Designing a minibinder against a PIN domain-containing protein

The target is a PIN domain-containing protein from Pseudomonadota.

Target sequence: MPNLPFPRVVLDTNTVMALWLFEDPALARLRDAIEVRQFTLVTRADALDELRHVLAYRQFGVAAERQAAILTGYAARVTLLPDRDGPALVDAPAQALPALPLCRDRDDQKFLEIARDGEASHLISRDKALLKLNRHRLLRSLFAVLTPENFAQAFASR

Starting binder sequence: NLIIQAYNALRKFVDEGYSKAEIREKLEEWLKQQPEENRAELREILEIMIKFLSKLIREYPGQ

Backbone model:
């Protein structure tokens, strides 16, 4: 198939962890596709900071060089959006951005913002609170929320 | 790699549809099957994993 640009996609932190720290075998096809750059990932500095923090949890016991390799590898694959407090990408005031539903888990609200602001077609997550928002009235014209398994199946059908 | 072993055990029970309480019981039995020298570290890893993955796990049987 030619060869529409593959859509812009946002991964939540747990999906990044499943892909590269836990090496989840169910996600091997998705991991391979990302590594050969078959679609565009977008994120924001606060989401990268969350990943850095979680990789450093003492209980995981991840060696510092492995933490850095995962973080640097992910950062090299993503397009980084401007900081939330930075200058607007457009001259329009902030109220011109589409409204978002509130996620019950406030820590996950940033991923909805990143997907909206990055004009992603998909937010990828296994989080039930985020998945529950799929097809929400406010998201219908913006992006879908899918599990990494369901997204990978749709990608493989291309 | 103890992280990968812990993750695979947790994912197996999540995929089999067990509730959070059932998963904790299954993981304690799984830990008894692991080398004794690894059990404390595996338990610490599993506790943090359950915390971060709890939003993927149904709360009660039959949900």
């Amino acid at each position: 198939m030619p060869n529409l640009p593959f859509p812009r996609v946002v991964l939540d932190t747990n999906t990044v962890m499943a892909l590269w720290l836990f090496e989840d075998p169910a996600l091997a096809r998705l991991r391979d596709a990302i590594e050969v750059r078959q679609f565009t990932l977008v994120t924001r500095a606060d989401a990268l900071d969350e990943l850095r923090h979680v990789l450093a949890y003492r209980q995981f016991g991840v060696a510092a060089e492995r933490q850095a390799a995962i973080l640097t590898g992910y950062a090299a694959r993503v397009t980084l959006l401007p900081d939330r407090d930075g200058p607007a990408l457009v001259d329009a005031p902030a109220q011109a951005l589409p409204a978002l539903p509130l996620c019950r888990d406030r820590d996950d609200q940033k991923f909805l913002e990143i997907a909206r602001d990055g004009e992603a077609s998909h937010l990828i997550s296994r989080d039930k609170a985020l998945l529950k928002l799929n097809r929400h009235r406010l998201l219908r014209s913006l992006f879908a929320v899918l599990t990494p398994e369901n997204f990978a199946q749709a990608f493989a059908s291309r | 790699n103890l992280i990968i072993q812990a993750y695979n055990a947790l994912r197996k029970f999540v995929d089999e549809g067990y509730s959070k309480a059932e998963i904790r019981e299954k993981l304690e039995e799984w830990l008894k099957q692991q080398p004794e020298e690894n059990r404390a570290e595996l338990r610490e890893i599993l506790e943090i994993m359950i915390k971060f993955l709890s939003k993927l796990i149904r709360e009660y049987p039959g949900q």

Every structure and binding outcome here is computed, and none comes from measurement.

1. If p.Glu41Arg and p.Met49Leu are applied to the starting binder, both in helix 3, predicted binding goes up. Glu41 has no stable partner, whereas Arg41 hydrogen-bonds to the backbone of target Gln59 and Phe60. Leu49, like the methionine, rests against target Phe22 and Phe60, while binder Lys55 loses a backbone hydrogen bond to target Lys128. Neither substitution can be credited alone, and both enter the working design.

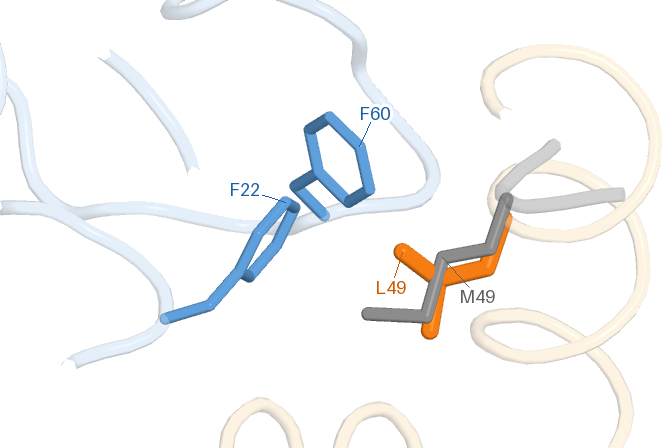
Binder p.Met49Leu beside target Phe22 and Phe60, with the old side chain gray, the new one orange and target residues blue. Each close-up shows one of several predicted models, with close polar atoms joined by dashes; the text follows the consensus of the predictions, so the two can differ.

2. Binding is examined for the p.Phe52Ala mutant, and the predicted result is a loss relative to the working design. In helix 3, Phe52 contacts target Asn14, Met17, Phe22 and Val54; alanine offers only a backbone hydrogen bond to Asn14. It probably leaves this largely nonpolar patch underfilled.

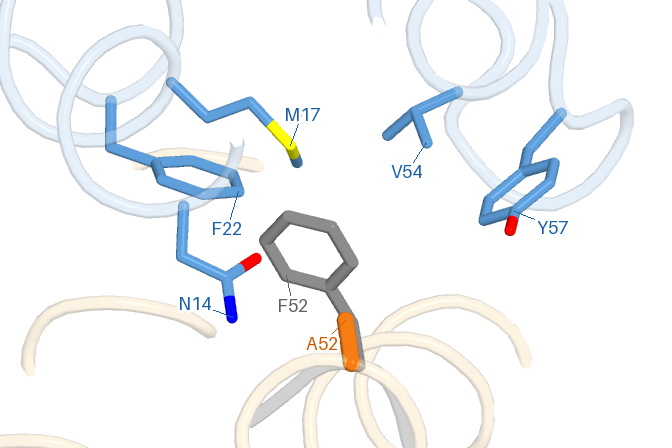
Binder p.Phe52Ala among target Asn14, Met17, Phe22 and Val54.

3. As a result of p.Tyr7Trp in helix 1, predicted affinity decreases sharply. Tyr7 lies against target Phe22 and Asp24 and hydrogen-bonds to Asp24 and Arg126. The mutant cannot be placed reliably on the target, perhaps because tryptophan is bulkier and lacks the hydroxyl.

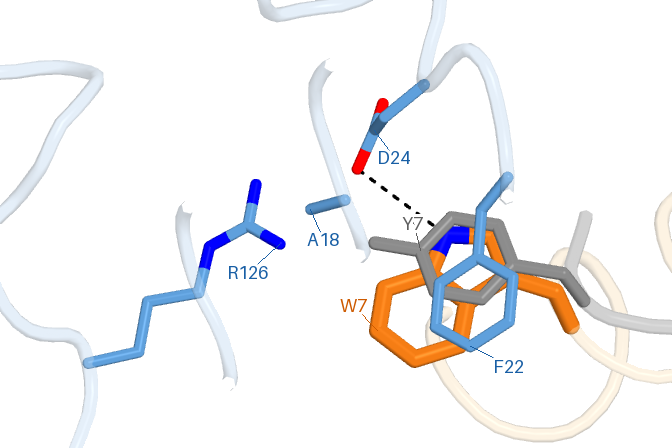
Binder p.Tyr7Trp near target Phe22, Asp24 and Arg126.

4. What happens to modelled binding with p.Leu49Tyr is that it falls steeply. Leu49 sits against target Phe22 and Phe60, and with tyrosine no dependable complex emerges. A rigid ring with a polar tip may fit poorly where leucine and methionine are accommodated.

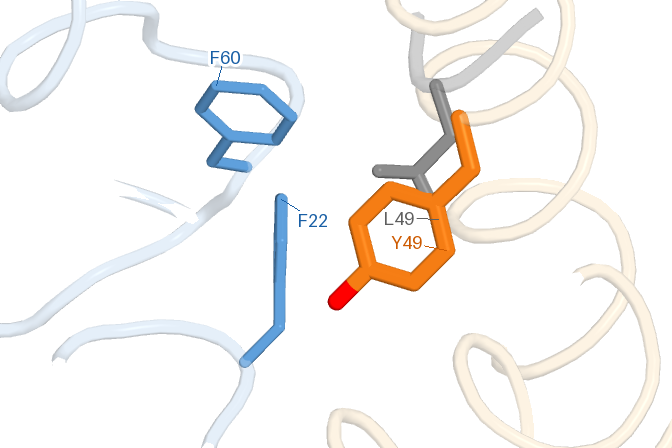
Binder p.Leu49Tyr beside target Phe22 and Phe60.

5. If p.Glu44Ile is applied to helix 3, predicted binding goes far down. Glu44 leans against target Gln59, a polar neighbor that may suit a branched hydrocarbon less well. The mutant's placement is uncertain, so contacts cannot explain the size of the loss.

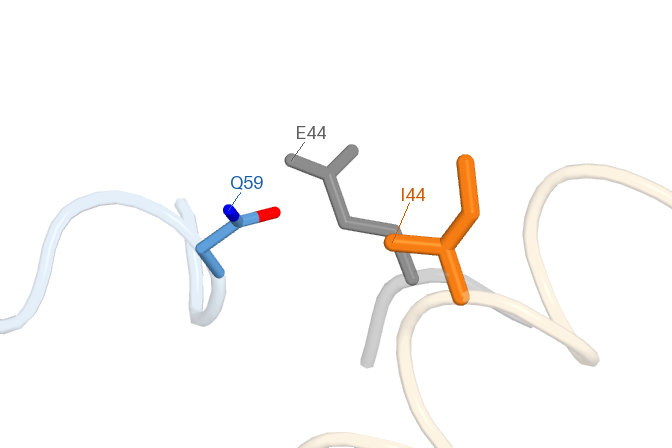
Binder p.Glu44Ile next to target Gln59.

6. For the mutant combining p.Ile48Tyr and p.Phe52Pro, the computed result is a large loss of binding. Ile48 contacts target Tyr57, Gln59 and Phe60, one helical turn from binder Phe52, and the mutant has no convincing bound arrangement. Proline plausibly disrupts helix 3, although the tyrosine could also be responsible.

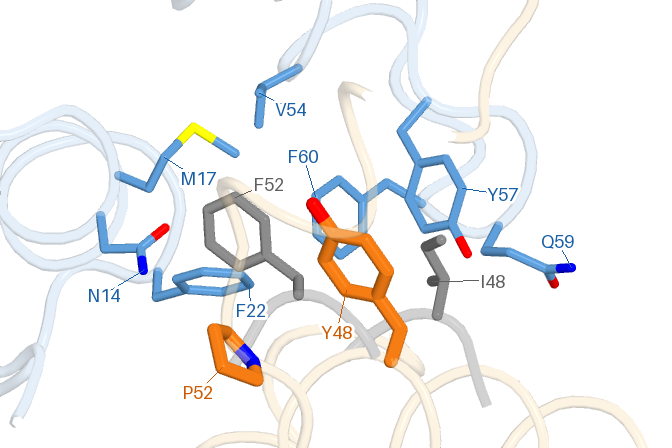
Binder p.Ile48Tyr and p.Phe52Pro with target Asn14, Phe22, Val54, Tyr57 and Phe60.

7. As a result of p.Phe52Leu, predicted affinity increases. Leucine retains contact with target Asn14, Phe22 and Val54, trades Met17 for Phe60, and adds a backbone hydrogen bond to Asn14, which binder Leu53 now also meets. Alanine makes that bond too, so the advantage probably involves the fit of a medium-sized nonpolar side chain. Leu52 joins the working design.

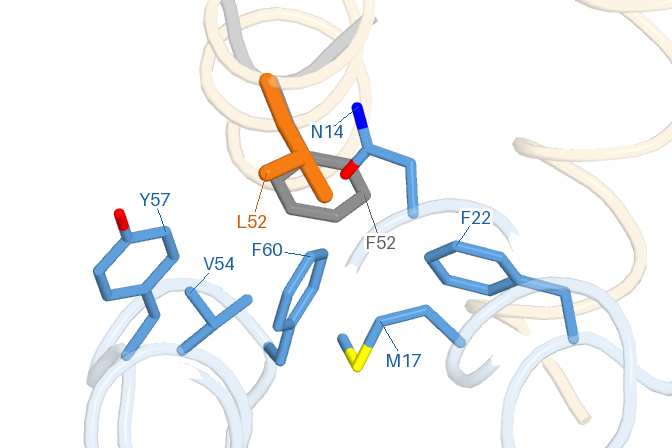
Binder p.Phe52Leu among target Asn14, Phe22, Val54 and Phe60.

8. With p.Leu52Tyr and p.Lys55Arg together, modelled binding drops steeply. Tyr52 exchanges all of leucine's partners for target Tyr57. Further along helix 3, Arg55 preserves lysine's salt bridges to target Asp105, Asp108 and Asp127. Suspicion therefore falls on the tyrosine, though its effect is not isolated.

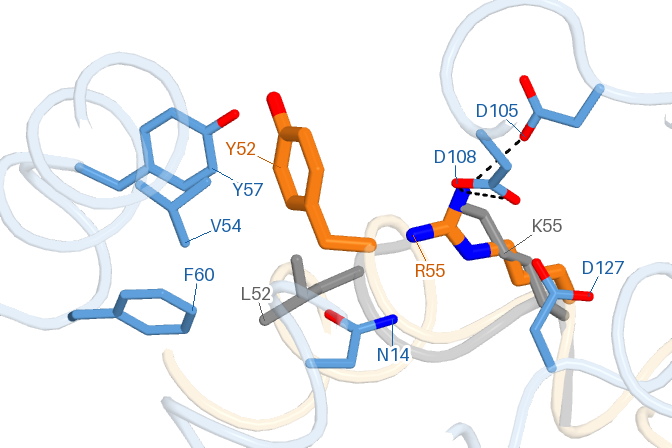
Binder p.Leu52Tyr and p.Lys55Arg with target Tyr57, Asp105, Asp108 and Asp127.

9. If p.Arg41Val is applied, predicted binding goes down. Arginine's hydrogen bonds to the backbone of target Gln59 and Phe60 disappear, and the short, nonpolar valine finds no lasting partner. Binder Glu44 also leaves target Gln59. A new contact between binder Ile3 and target Leu21 apparently does not compensate.

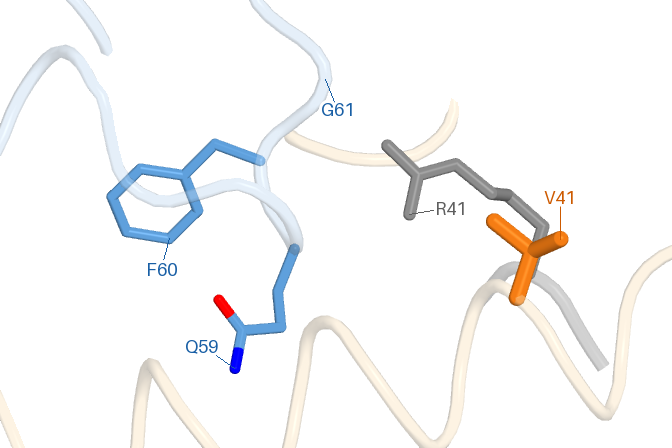
Binder p.Arg41Val near target Gln59, Phe60 and Gly61.

10. Binding is examined for p.Arg11Gln in helix 1, and the prediction is parity with the working design. Arg11 touches target Arg126, bringing positive charges together, while glutamine only grazes target Asp24 and Arg126. Relief of repulsion may offset the lost contact. Arg11 stays.

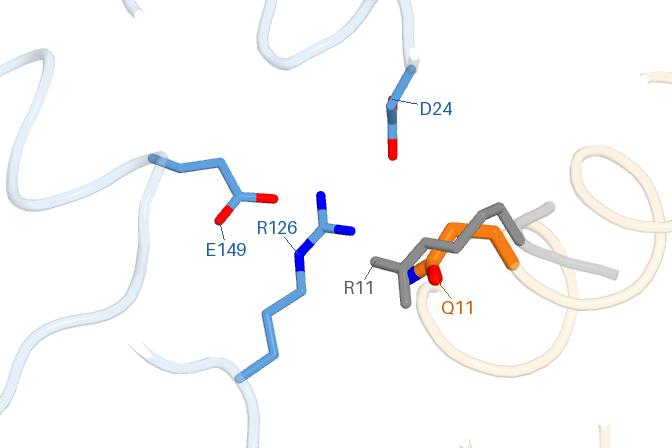
Binder p.Arg11Gln near target Asp24, Arg126 and Glu149.

11. As a result of p.Leu56Glu in helix 3, predicted affinity increases greatly. Glutamate keeps leucine's contact with target Arg126 and adds a hydrogen bond to target Asn14. These polar surroundings may suit a pure hydrocarbon poorly, but the new bond need not be the cause of so large a gain. Glu56 is carried forward.

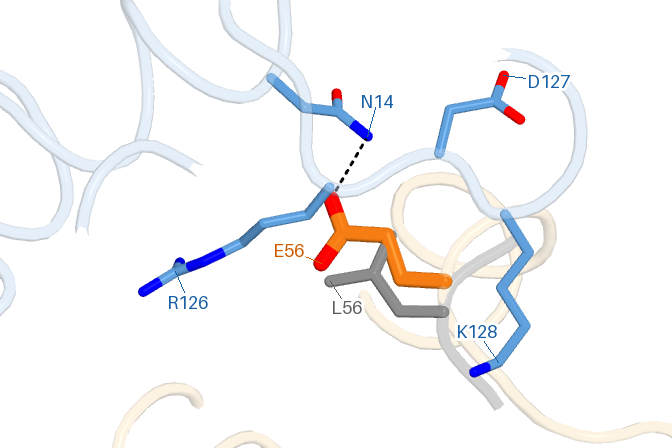
Binder p.Leu56Glu beside target Asn14 and Arg126.

12. What happens to computed binding with p.Arg11Glu and p.Arg58Trp is that it falls sharply. Position 11 swaps a like-charge neighbor, target Arg126, for another, target Asp24, and binder Glu56 now lies near the similarly negative target Asp12. Binder loop position 58 merely brushes target Lys128 before and after. Repulsion is a plausible cause, but the substitutions cannot be separated.

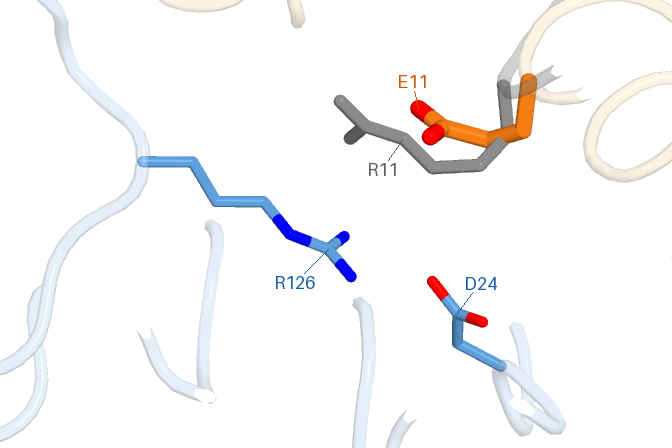
Binder p.Arg11Glu with target Asp24 and Arg126.

13. If p.Ile3Trp and p.Tyr7Val are applied to helix 1, predicted binding goes far down, and no trustworthy complex results. Tryptophan may crowd target Phe22 and Phe60, where Ile3 sits, and valine cannot reproduce tyrosine's hydrogen bonds to target Asp24 and Arg126. Either or both could matter.

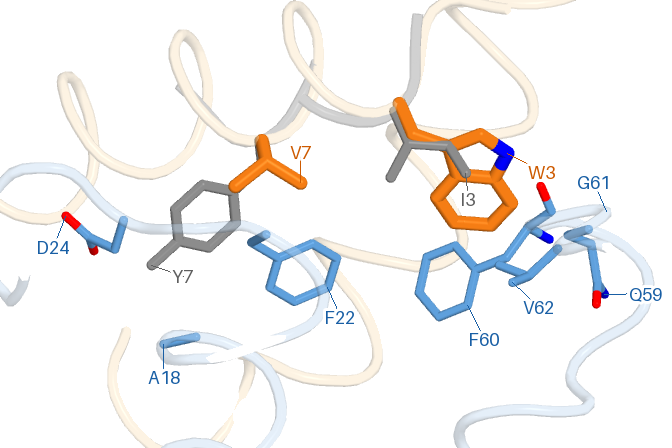
Binder p.Ile3Trp and p.Tyr7Val, overlaid on the working design's pose, near target Phe22, Asp24 and Phe60.

14. For the mutant carrying p.Arg41Thr and p.Leu49Lys, the predicted result is a large loss of binding, with its position on the target unresolved. Threonine is probably too short for arginine's bonds to the target backbone, and lysine would put a charge where leucine meets target Phe22 and Phe60. Their shares of the loss are unknown.

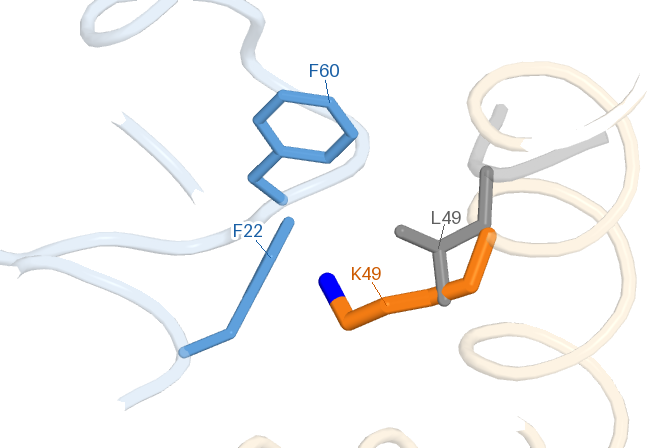
Binder p.Leu49Lys beside target Phe22 and Phe60.

15. After p.Ile48Gly and p.Glu56Gln, predicted affinity holds. Glycine scarcely reaches isoleucine's partners, target Tyr57, Gln59 and Phe60, and Gln56 stays against target Arg126 without bonding to Asn14. New contacts may compensate: binder Lys51 and Leu52 meet target Tyr57, and Leu52 also reaches target Met17. Neither substitution is kept.

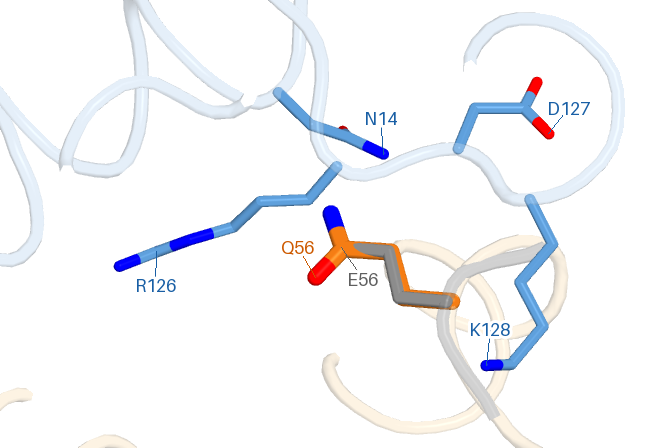
Binder p.Glu56Gln beside target Asn14 and Arg126.

16. What happens to modelled binding with p.Glu56Trp is that it stays about level. Tryptophan keeps the contact with target Arg126 but loses the bond to Asn14. Meanwhile, binder Arg11 leaves target Arg126 to form a salt bridge with Asp24 and touch Pro25, perhaps making up the difference. Neither glutamate's charge nor its hydrogen bond appears indispensable, but Glu56 remains.

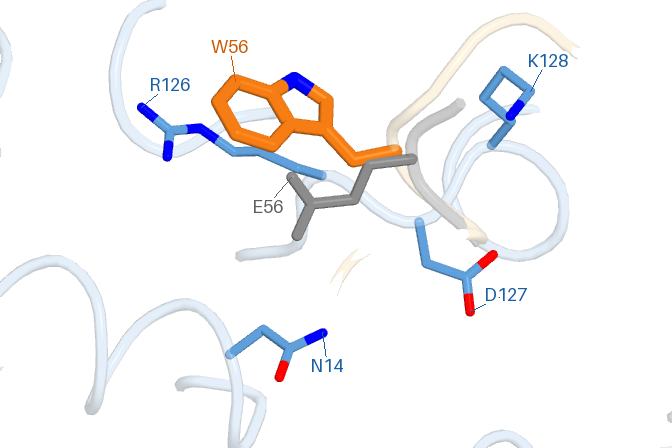
Binder p.Glu56Trp beside target Asn14 and Arg126.

17. If p.Arg41Val is applied again, now alongside Glu56, predicted binding stays roughly flat. As in mutant 9, the bonds to target Gln59 and Phe60 vanish, as does binder Glu44's contact with Gln59. These losses do not explain the different outcome, though Glu56 may make the interface more tolerant. Arg41 is retained.

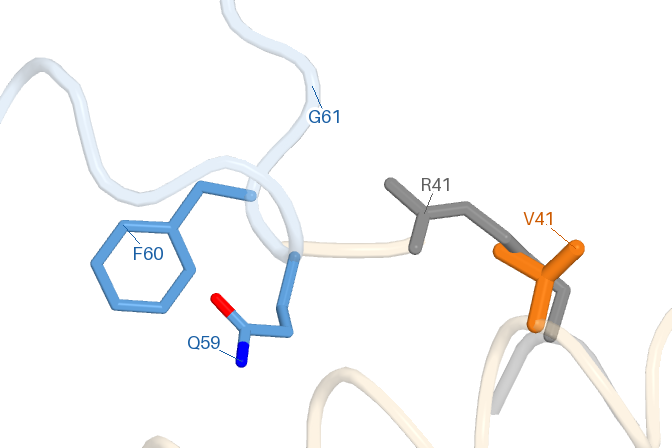
Binder p.Arg41Val with target Gln59, Phe60 and Gly61.

The best design overall is mutant 11, which carries p.Glu41Arg, p.Met49Leu, p.Phe52Leu and p.Leu56Glu. It is predicted to bind far better than the start, and its interface is modelled with confidence.

Final binder sequence: NLIIQAYNALRKFVDEGYSKAEIREKLEEWLKQQPEENRARLREILEILIKLLSKEIREYPGQ

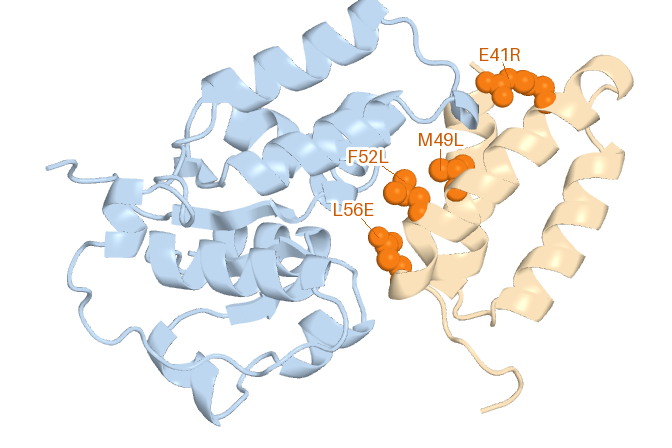
The whole final complex, with the target pale blue, the binder pale orange and side chains that differ from the start as orange spheres.

The predictions favor a binder that covers target Phe22 and Phe60 with medium-sized aliphatic side chains, here Ile3, Leu49 and Leu52. Around these, they favor binder Tyr7 bonding to target Asp24 and Arg126, and binder Glu44 against target Gln59. Binder Lys55 supplies a positive charge to target Asp105 and Asp108, although no uncharged replacement is tested. At binder position 56, glutamate is strongly preferred to leucine, and tryptophan does about as well as glutamate. Binder Arg41 matters less once Glu56 is present, and Ile48 can give way to glycine, at least alongside Gln56.

The predictions disfavor alanine at binder position 52, tyrosine at 49, tryptophan at 7 and isoleucine at 44. With less certainty, because the evidence comes from paired substitutions, they also advise against proline or tyrosine at 52, lysine at 49, tryptophan at 3, valine at 7, and a negative charge at 11 facing target Asp24.